# Side-chain requirements of a nanobody against a Planctomycetota hemerythrin

The target is a hemerythrin from Planctomycetota, a member of a family of helical, non-heme iron proteins. The sequence used, which may be one domain of the protein, is: MAFFEWSDELSIGVESIDSQHKRLVTIVNEYYEAVQSGCSEQAVRDAVGKLINYAGTHFADEEKLMQDKKYPQIDLHKQMHKRLTEDVIRYAEKLGKGKKIFSLDIAIFLKGWLENHIAQTDKKIGIFLSDKK

The site is a mainly helical surface with an adjoining loop, and it mixes hydrophobic and charged side chains. The binder is a nanobody, numbered sequentially along its chain, and it starts as: QVQLQESGGGLVQAGGSLRLSCAGSGRLSDFQLTAWFRQAPGKEREFVSSITNAGGYKVYRDSVKGRFTIARDNAANAVYLQMNSLKPEDTAVYYCAAYDFYRFASYWGQGTQVTVSS

The two are predicted to dock like this:
Amino acid sequence: MAFFEWSDELSIGVESIDSQHKRLVTIVNEYYEAVQSGCSEQAVRDAVGKLINYAGTHFADEEKLMQDKKYPQIDLHKQMHKRLTEDVIRYAEKLGKGKKIFSLDIAIFLKGWLENHIAQTDKKIGIFLSDKK
Amino acid sequence: QVQLQESGGGLVQAGGSLRLSCAGSGRLSDFQLTAWFRQAPGKEREFVSSITNAGGYKVYRDSVKGRFTIARDNAANAVYLQMNSLKPEDTAVYYCAAYDFYRFASYWGQGTQVTVSS
Repeated sequence: MAFFEWSDELSIGVESIDSQHKRLVTIVNEYYEAVQSGCSEQAVRDAVGKLINYAGTHFADEEKLMQDKKYPQIDLHKQMHKRLTEDVIRYAEKLGKGKKIFSLDIAIFLKGWLENHIAQTDKKIGIFLSDKK
Repeated sequence: QVQLQESGGGLVQAGGSLRLSCAGSGRLSDFQLTAWFRQAPGKEREFVSSITNAGGYKVYRDSVKGRFTIARDNAANAVYLQMNSLKPEDTAVYYCAAYDFYRFASYWGQGTQVTVSS
């Protein structure tokens, strides 16, 4: 049983975004498994690097969708992405000093953040686009 | 071994523009995130803007949004900060940082002074 399981309740009804959310779920599980199994530090670093790369792509695509479709709460939504990005930068500054903060607590935080963001914020995009049909 | 170098700073009148450049001895596209920070005398260093390598996702400090633009040019191996409508409160030393999350490392330039006169 995976640490972070996809459920259809997480779907926002936009196939391209749902696919990206599923990919993010997979990457969080890769991080969890690397930390949980006591795998090499390289495996943990690889999962973190993949997460940052894919999150950057995902936020850019999601914000472009919101802009293109004239989603009315786009500014509030972008502020949430901005806040997480700032938190990631602060985390990176701590790690750049050689501190190894590989923990299951980070996996728990990432799962919680992503679940909540999808359910509470991204879902509203899907509802908005559905109402425009 | 990565060394970053900022350039493009200087003295400019309020309302003017400057373009800062960040270049590296290694390929900047190998870093997942590049950011600009600034530090005014007697103040803490503060975040200004960032851009991801993947997706080109950009973030701006609220006080510069709409006036500053971050961009990546892979052919030139550089990240830029275009600063328009400059205000005296933008006066600071501006630093470029690049983050390699695969190595849990960050790299910083020495900074470039920007001075905005009223």

All structures and binding effects described here are computed rather than measured. Each step edits the parent sequence, meaning the best design so far, and is compared with it.

## 1. Binder positions 55, 57 and 103

In silico, Gly55 to Ala, Tyr57 to Gly and Arg103 to His together should lower affinity sharply, and the variant has no reliable pose. In the parent sequence, Gly55 (CDR2) and Arg103 (CDR3) only graze the target. Tyr57, in CDR2, lies across target Gly56, Phe59, Ala60 and Glu63 and hydrogen-bonds to that glutamate. Removing its ring is the likeliest cause, although the edits are not separated. The parent sequence stays.

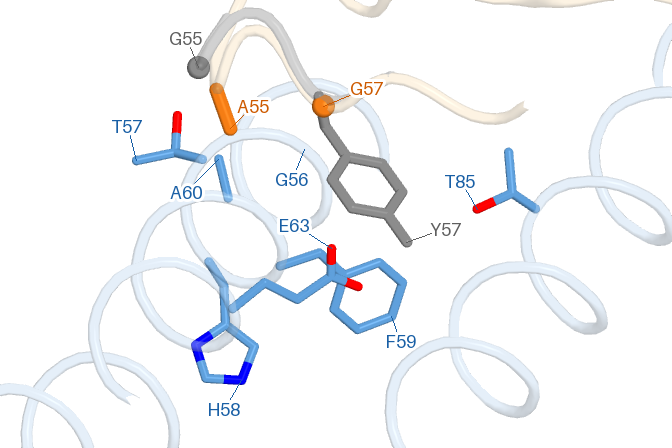
Tyr57 to Gly and Gly55 to Ala, laid onto the parent pose near target Gly56, Phe59, Ala60 and Glu63, with old side chains gray, new ones orange and target residues blue. Here and below, any dashes link polar atoms that lie close in one sampled model; the text counts only contacts that most of the models share.

## 2. Binder positions 33, 55 and 102

According to the prediction, the variant with Leu33 to Arg, Gly55 to Arg and Tyr102 to Glu binds far worse than the parent sequence. It cannot be placed with confidence and is discarded. Leu33, in CDR1, originally touches target Ile89, a poor partner for a charge. Tyr102, in CDR3, rests against target Asp46 and Gly49 and hydrogen-bonds to Asn53 and, through its own backbone, to Arg45. A glutamate here might be repelled by Asp46, but any of the edits could contribute.

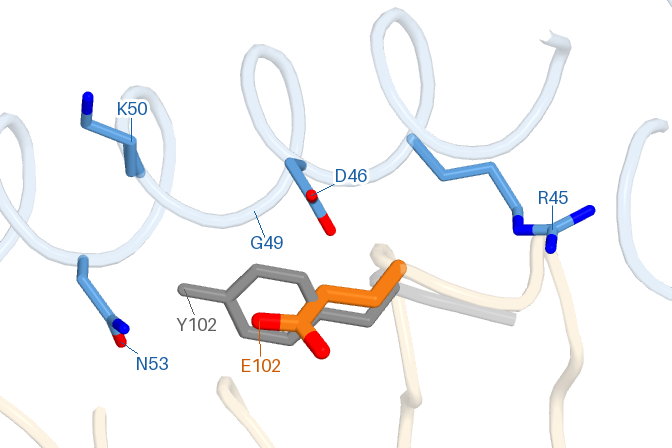
Tyr102 to Glu, laid onto the parent pose beside target Arg45, Asp46, Gly49 and Asn53.

## 3. Binder positions 57 and 104

With Tyr57 to Ile and Phe104 to Leu, predicted binding deteriorates severely, and no dependable pose emerges. Phe104, in CDR3, normally sits against target Arg45, Val48, Leu95 and Phe102. Both replacements are hydrophobic, but they lack a broad aromatic face, and isoleucine cannot hydrogen-bond to target Glu63. Hydrophobicity alone thus seems insufficient in at least one position. Neither edit is kept.

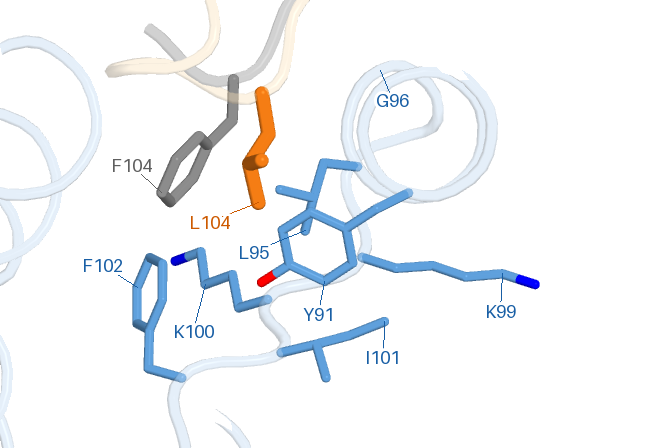
Phe104 to Leu, laid onto the parent pose near target Leu95, Gly96, Ile101 and Phe102.

## 4. Binder position 52

As a result of Thr52 to Ile, computed affinity increases. This CDR2 residue contacts target Gly56 both before and after the edit, so no new partner explains the gain. Glycine leaves the helix surface exposed, and a larger, fully nonpolar side chain plausibly covers it better than threonine does. The variant becomes the parent sequence.

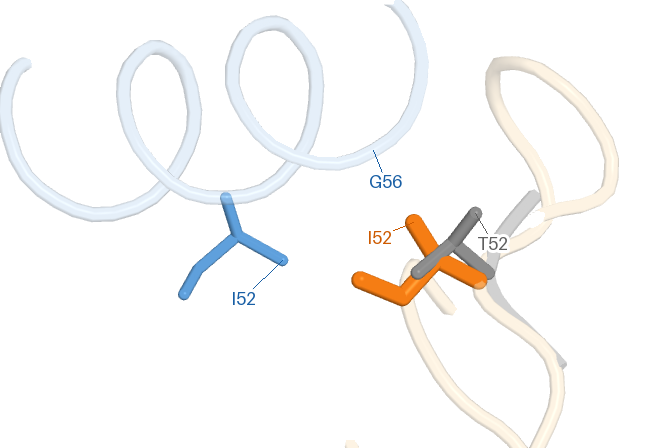
Thr52 to Ile in the binder, beside target Ile52 and Gly56.

## 5. Binder position 57

In silico, Tyr57 to Arg should greatly weaken binding. The tyrosine's contacts from target Gly56 to Glu63 give way to a complex with no trustworthy pose. Arginine could in principle pair with Glu63, but a flexible, charged chain apparently cannot stand in for the ring. Because the edit is made alone, it shows directly that the prediction is sensitive to this position. Tyr57 is retained.

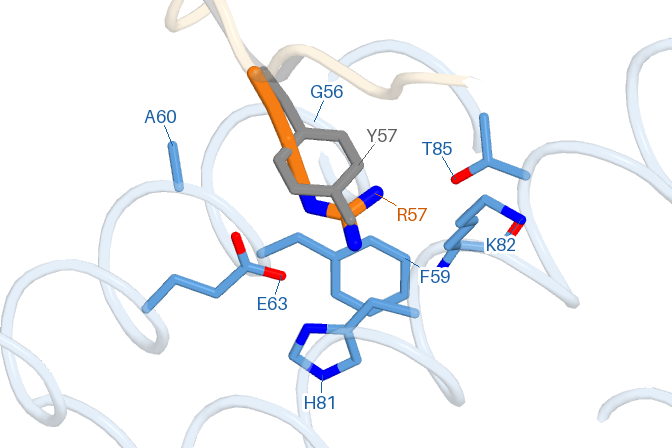
Tyr57 to Arg, laid onto the parent pose near target Gly56, Phe59, Ala60 and Glu63.

## 6. Binder positions 33, 34 and 56

The variant carrying Leu33 to Ile, Thr34 to Ile and Gly56 to Asn is predicted to bind better than the parent sequence. Binder Ile33 keeps the leucine's contact with target Ile89 and also reaches target Ile52, while binder Tyr99 gains a contact with Ile89. Positions 34 (CDR1) and 56 (CDR2) have no persistent target contact before or after. A closer hydrophobic fit at position 33 is a reasonable reading, but indirect effects of the other edits cannot be excluded. All three are carried forward.

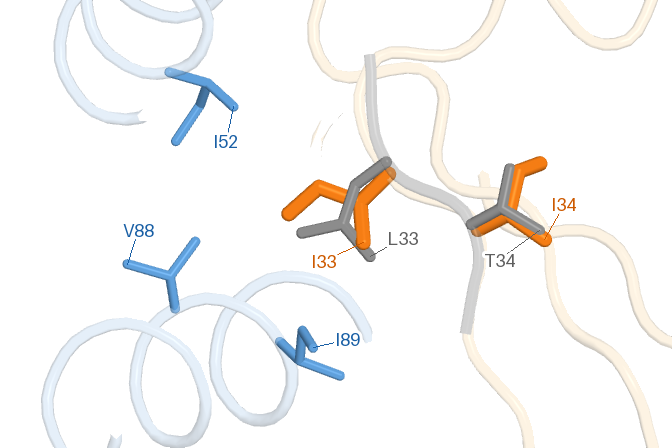
Leu33 to Ile and Thr34 to Ile, with target Ile52, Val88 and Ile89.

## 7. Binder positions 57 and 104

With Tyr57 to Asp and Phe104 to Arg, modelled binding falls steeply, leaving no credible pose. Aspartate would bring a negative charge toward target Glu63, where tyrosine supplies a hydrogen bond. Arginine would bring a positive one toward target Arg45 and the nonpolar Val48, Leu95 and Ile101, all touched by Phe104. Either mismatch could matter, and both edits are dropped.

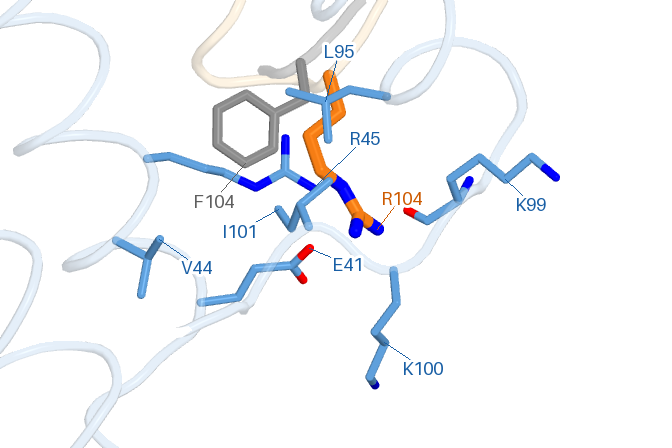
Phe104 to Arg, laid onto the parent pose near target Arg45, Leu95 and Ile101.

## 8. Binder positions 59, 103 and 104

As a result of Val59 to Asp, Arg103 to Lys and Phe104 to Tyr, expected affinity decreases greatly. In CDR2, Asp59 forms a salt bridge with target Lys82, but it gives up the valine's contact with Thr85 and lies near the like-charged Glu86. Tyr104 still meets target Arg45 and Leu95 but no longer Val48 or Ile101, while Lys103 brushes Arg45 much as arginine does.

Elsewhere, the backbone of binder Tyr60 gains a hydrogen bond to target Lys82, and binder Asp62 loses its bond to target Gln79. The new polar contacts seem not to repay the lost packing and the charge repulsion. The parent sequence is unchanged.

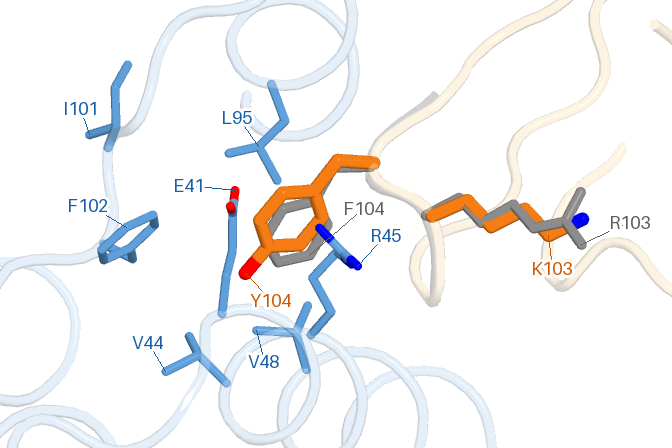
Phe104 to Tyr and Arg103 to Lys, with target Arg45, Val48, Leu95 and Ile101.

## 9. Binder positions 33, 54 and 57

In silico, Ile33 to Leu, Ala54 to Phe and Tyr57 to Phe should reduce affinity drastically, and the pose becomes uncertain. Position 33 reverts to a residue that earlier reached target Ile89 but not target Ile52. Ala54, in CDR2, sits against target Asn53, where a phenyl ring may not fit. Phe57 keeps a ring but lacks the hydroxyl that bonds to target Glu63. The importance of that hydroxyl cannot be judged separately here, and the edits are set aside.

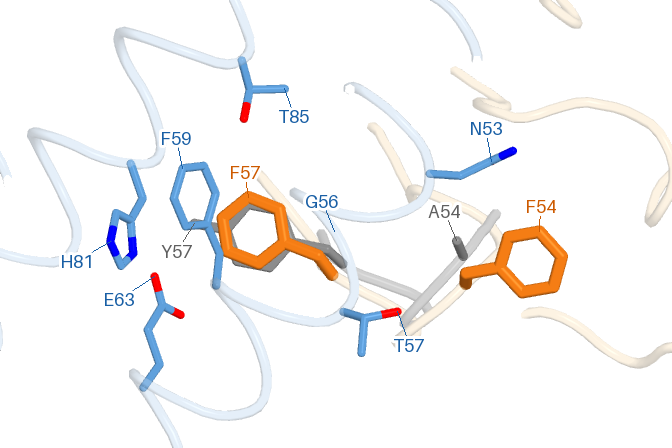
Tyr57 to Phe and Ala54 to Phe, near target Asn53, Gly56, Phe59 and Glu63.

## 10. Binder positions 99 and 107

According to the prediction, the variant with Tyr99 to Met and Tyr107 to Val, both in CDR3, binds better than the parent sequence. Met99 stays against target Ala92 and Glu93, without the tyrosine's hydrogen bond to Glu93 or its contact with Ile89. Position 107 makes no lasting contact in either form.

Binder Gln32, in CDR1, now rests on target Gly49 and hydrogen-bonds to its backbone and to Asn53. Meanwhile, binder Tyr102 releases Asn53 and Phe104 leaves target Val48. The gain may come from this resettling of the loops, although neither edit can be credited alone. Both enter the parent sequence.

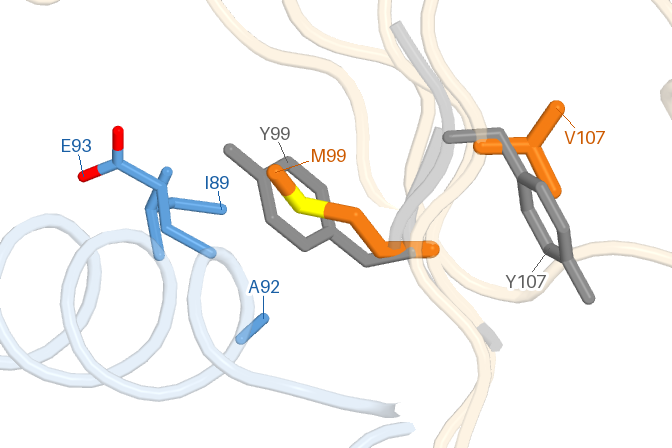
Tyr99 to Met and Tyr107 to Val, with target Ile89, Ala92 and Glu93.

## 11. Binder position 100

With Asp100 to Ser, predicted binding holds about steady. Either side chain at this CDR3 position only skims target Leu95, so the negative charge appears to matter little. Binder Tyr102 recovers its hydrogen bond to target Asn53 without evident benefit. The parent sequence keeps Asp100.

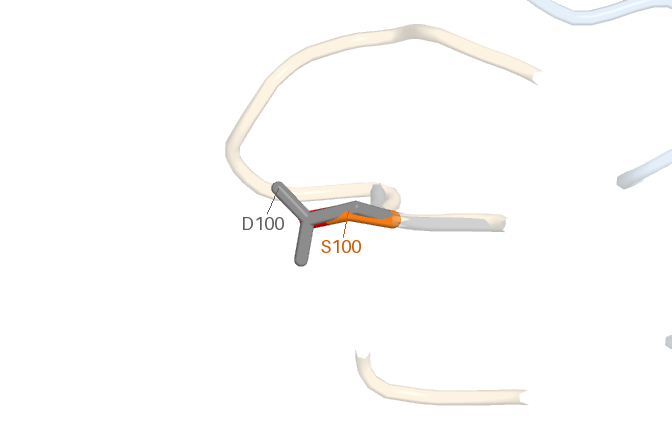
Asp100 to Ser, with no target residue close enough to be drawn.

## 12. Binder position 52

As a result of Ile52 to Gln in the binder, computed affinity decreases. Glutamine still touches target Gly56 and adds a hydrogen bond to the backbone of target Ile52. However, binder Gln32 loses its hold on target Gly49 and Asn53, while binder Tyr102 takes up Asn53. Together with step 4, this suggests that the position is better served by a nonpolar side chain than by a polar one. The isoleucine stays.

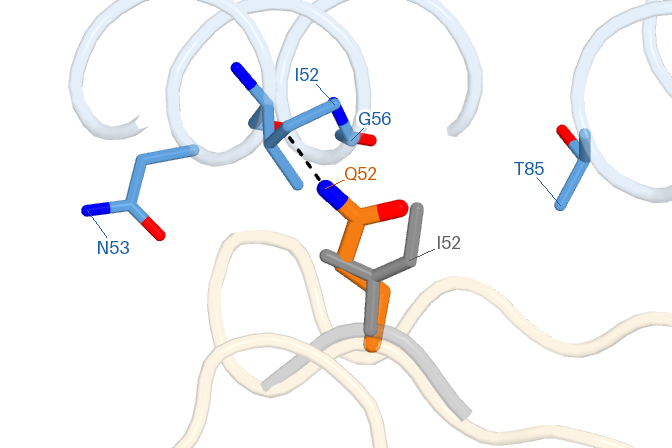
Ile52 to Gln in the binder, with target Ile52, Asn53 and Gly56.

## 13. Binder positions 32 and 57

In silico, Gln32 to Asn and Tyr57 to Leu should lower affinity by a wide margin. The shorter Asn32 keeps the hydrogen bond to target Asn53 but reaches neither Gly49 nor Ile52. Leu57 touches target Phe59 and Ala60, forfeiting Gly56, Thr85 and all contact with Glu63.

CDR3 also shifts, as binder Met99, Phe101 and Phe104 leave target Glu93, Phe102 and Gly96, respectively. New contacts of binder Tyr102 with target Asn53 and of Phe104 with target Lys100 do not appear to compensate. Both replacements seem too short for their sites, and neither is adopted.

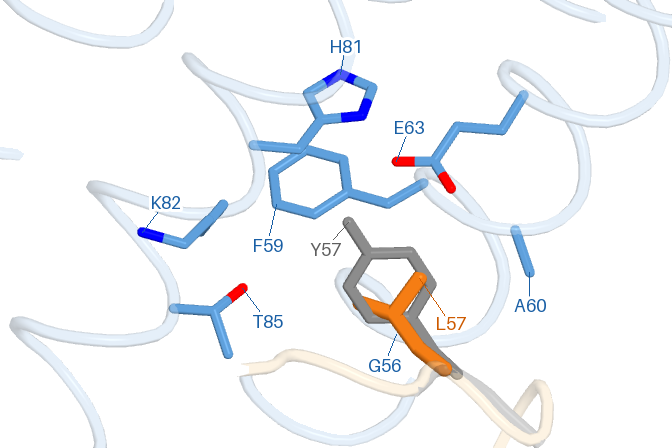
Tyr57 to Leu, with target Gly56, Phe59, Ala60, Glu63 and Thr85.

## 14. Binder positions 100 and 102

The variant with Asp100 to Phe and Tyr102 to Gln is predicted to bind worse than the parent sequence. Phe100 finds no stable partner. Gln102 forms a hydrogen bond from its backbone to target Gln42, but loses the tyrosine's packing against Asp46 and Gly49 and its bond to the Lys50 backbone. Binder Gln32, Met99 and Phe101 also part from target Ile52, Glu93 and Val88, respectively. The missing ring at 102 is a plausible cause, though the tolerance of serine at 100 says little about phenylalanine there. The edits are not retained.

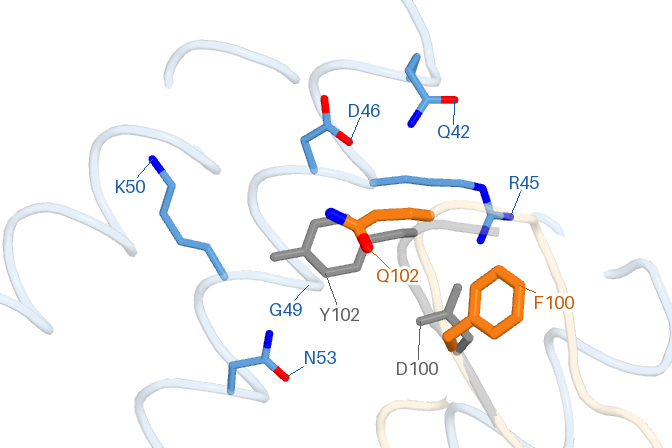
Tyr102 to Gln and Asp100 to Phe, with target Gln42, Asp46, Gly49 and Lys50.

## 15. Binder position 101

With Phe101 to Tyr, modelled binding deteriorates relative to the parent sequence. This CDR3 phenylalanine occupies a hydrophobic patch formed by target Val48, Ile52, Val88, Ala92, Leu95 and Phe102. Tyrosine hydrogen-bonds to the backbones of Val88 and Ala92 but stops packing against Val88, Leu95 and Phe102. Binder Gln32, Phe37 and Ser50 also lose packing with target Gly49, Glu93 and Ile89, respectively. Accommodating the hydroxyl probably displaces the ring and loosens the surrounding interface, so Phe101 remains.

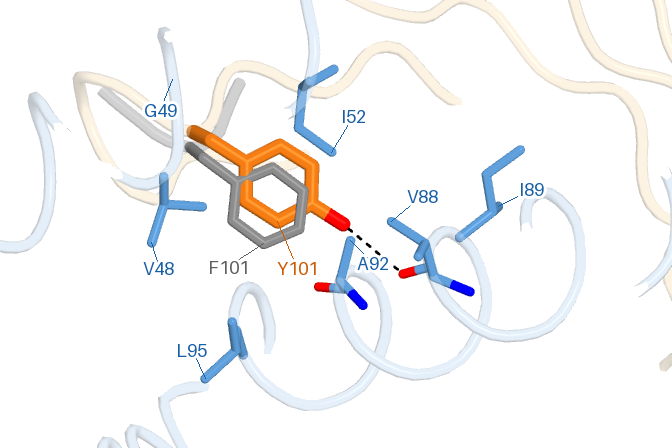
Phe101 to Tyr, with target Val48, Ile52, Val88, Ala92 and Leu95.

## The resulting design and what the target favors

The best design overall arises at step 10 and carries Leu33 to Ile, Thr34 to Ile, Thr52 to Ile, Gly56 to Asn, Tyr99 to Met and Tyr107 to Val. It is predicted to bind far better than the starting nanobody, with a confidently modelled interface. Its sequence is: QVQLQESGGGLVQAGGSLRLSCAGSGRLSDFQIIAWFRQAPGKEREFVSSIINAGNYKVYRDSVKGRFTIARDNAANAVYLQMNSLKPEDTAVYYCAAMDFYRFASVWGQGTQVTVSS

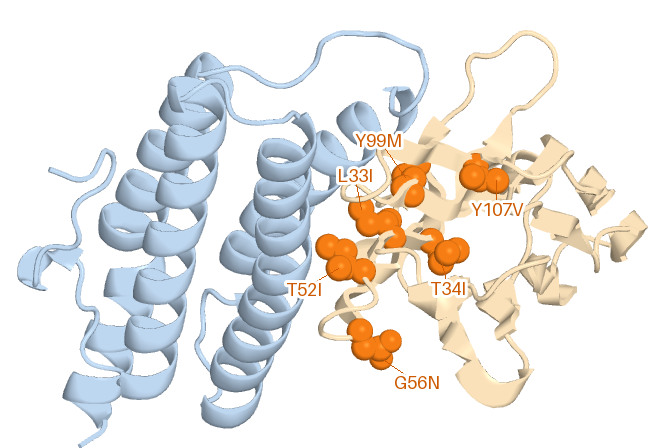
The final complex, with the target pale blue, the binder pale orange and the side chains that differ from the start as orange spheres.

The predictions favor a binder that covers this helical face with aromatic and nonpolar side chains. Single edits support tyrosine at binder position 57, spanning target Gly56 to Glu63, phenylalanine at 101 in the hydrophobic patch, and isoleucine at 52 over target Gly56. Every variant lacking Tyr57 fares far worse.

Combined edits give less direct support to binder Phe104 against target Arg45 and Leu95, Tyr102 over target Asp46 and Gly49, and Val59 beside target Lys82 and Thr85. They likewise favor binder Ile33 between target Ile52 and Ile89, Met99 against target Ala92 and Glu93, and a full-length Gln32 reaching target Gly49 and Asn53. The framework adds salt bridges, from binder Asp62 to target Lys82 and binder Arg45 to target Glu93, although no step tests them.

The predictions disfavor shrinking the interface rings, placing charges against nonpolar surface or near like charges, and adding polar groups at binder positions 52 and 101. On this target, a new hydrogen bond or salt bridge is not expected to help when it comes at the cost of close packing.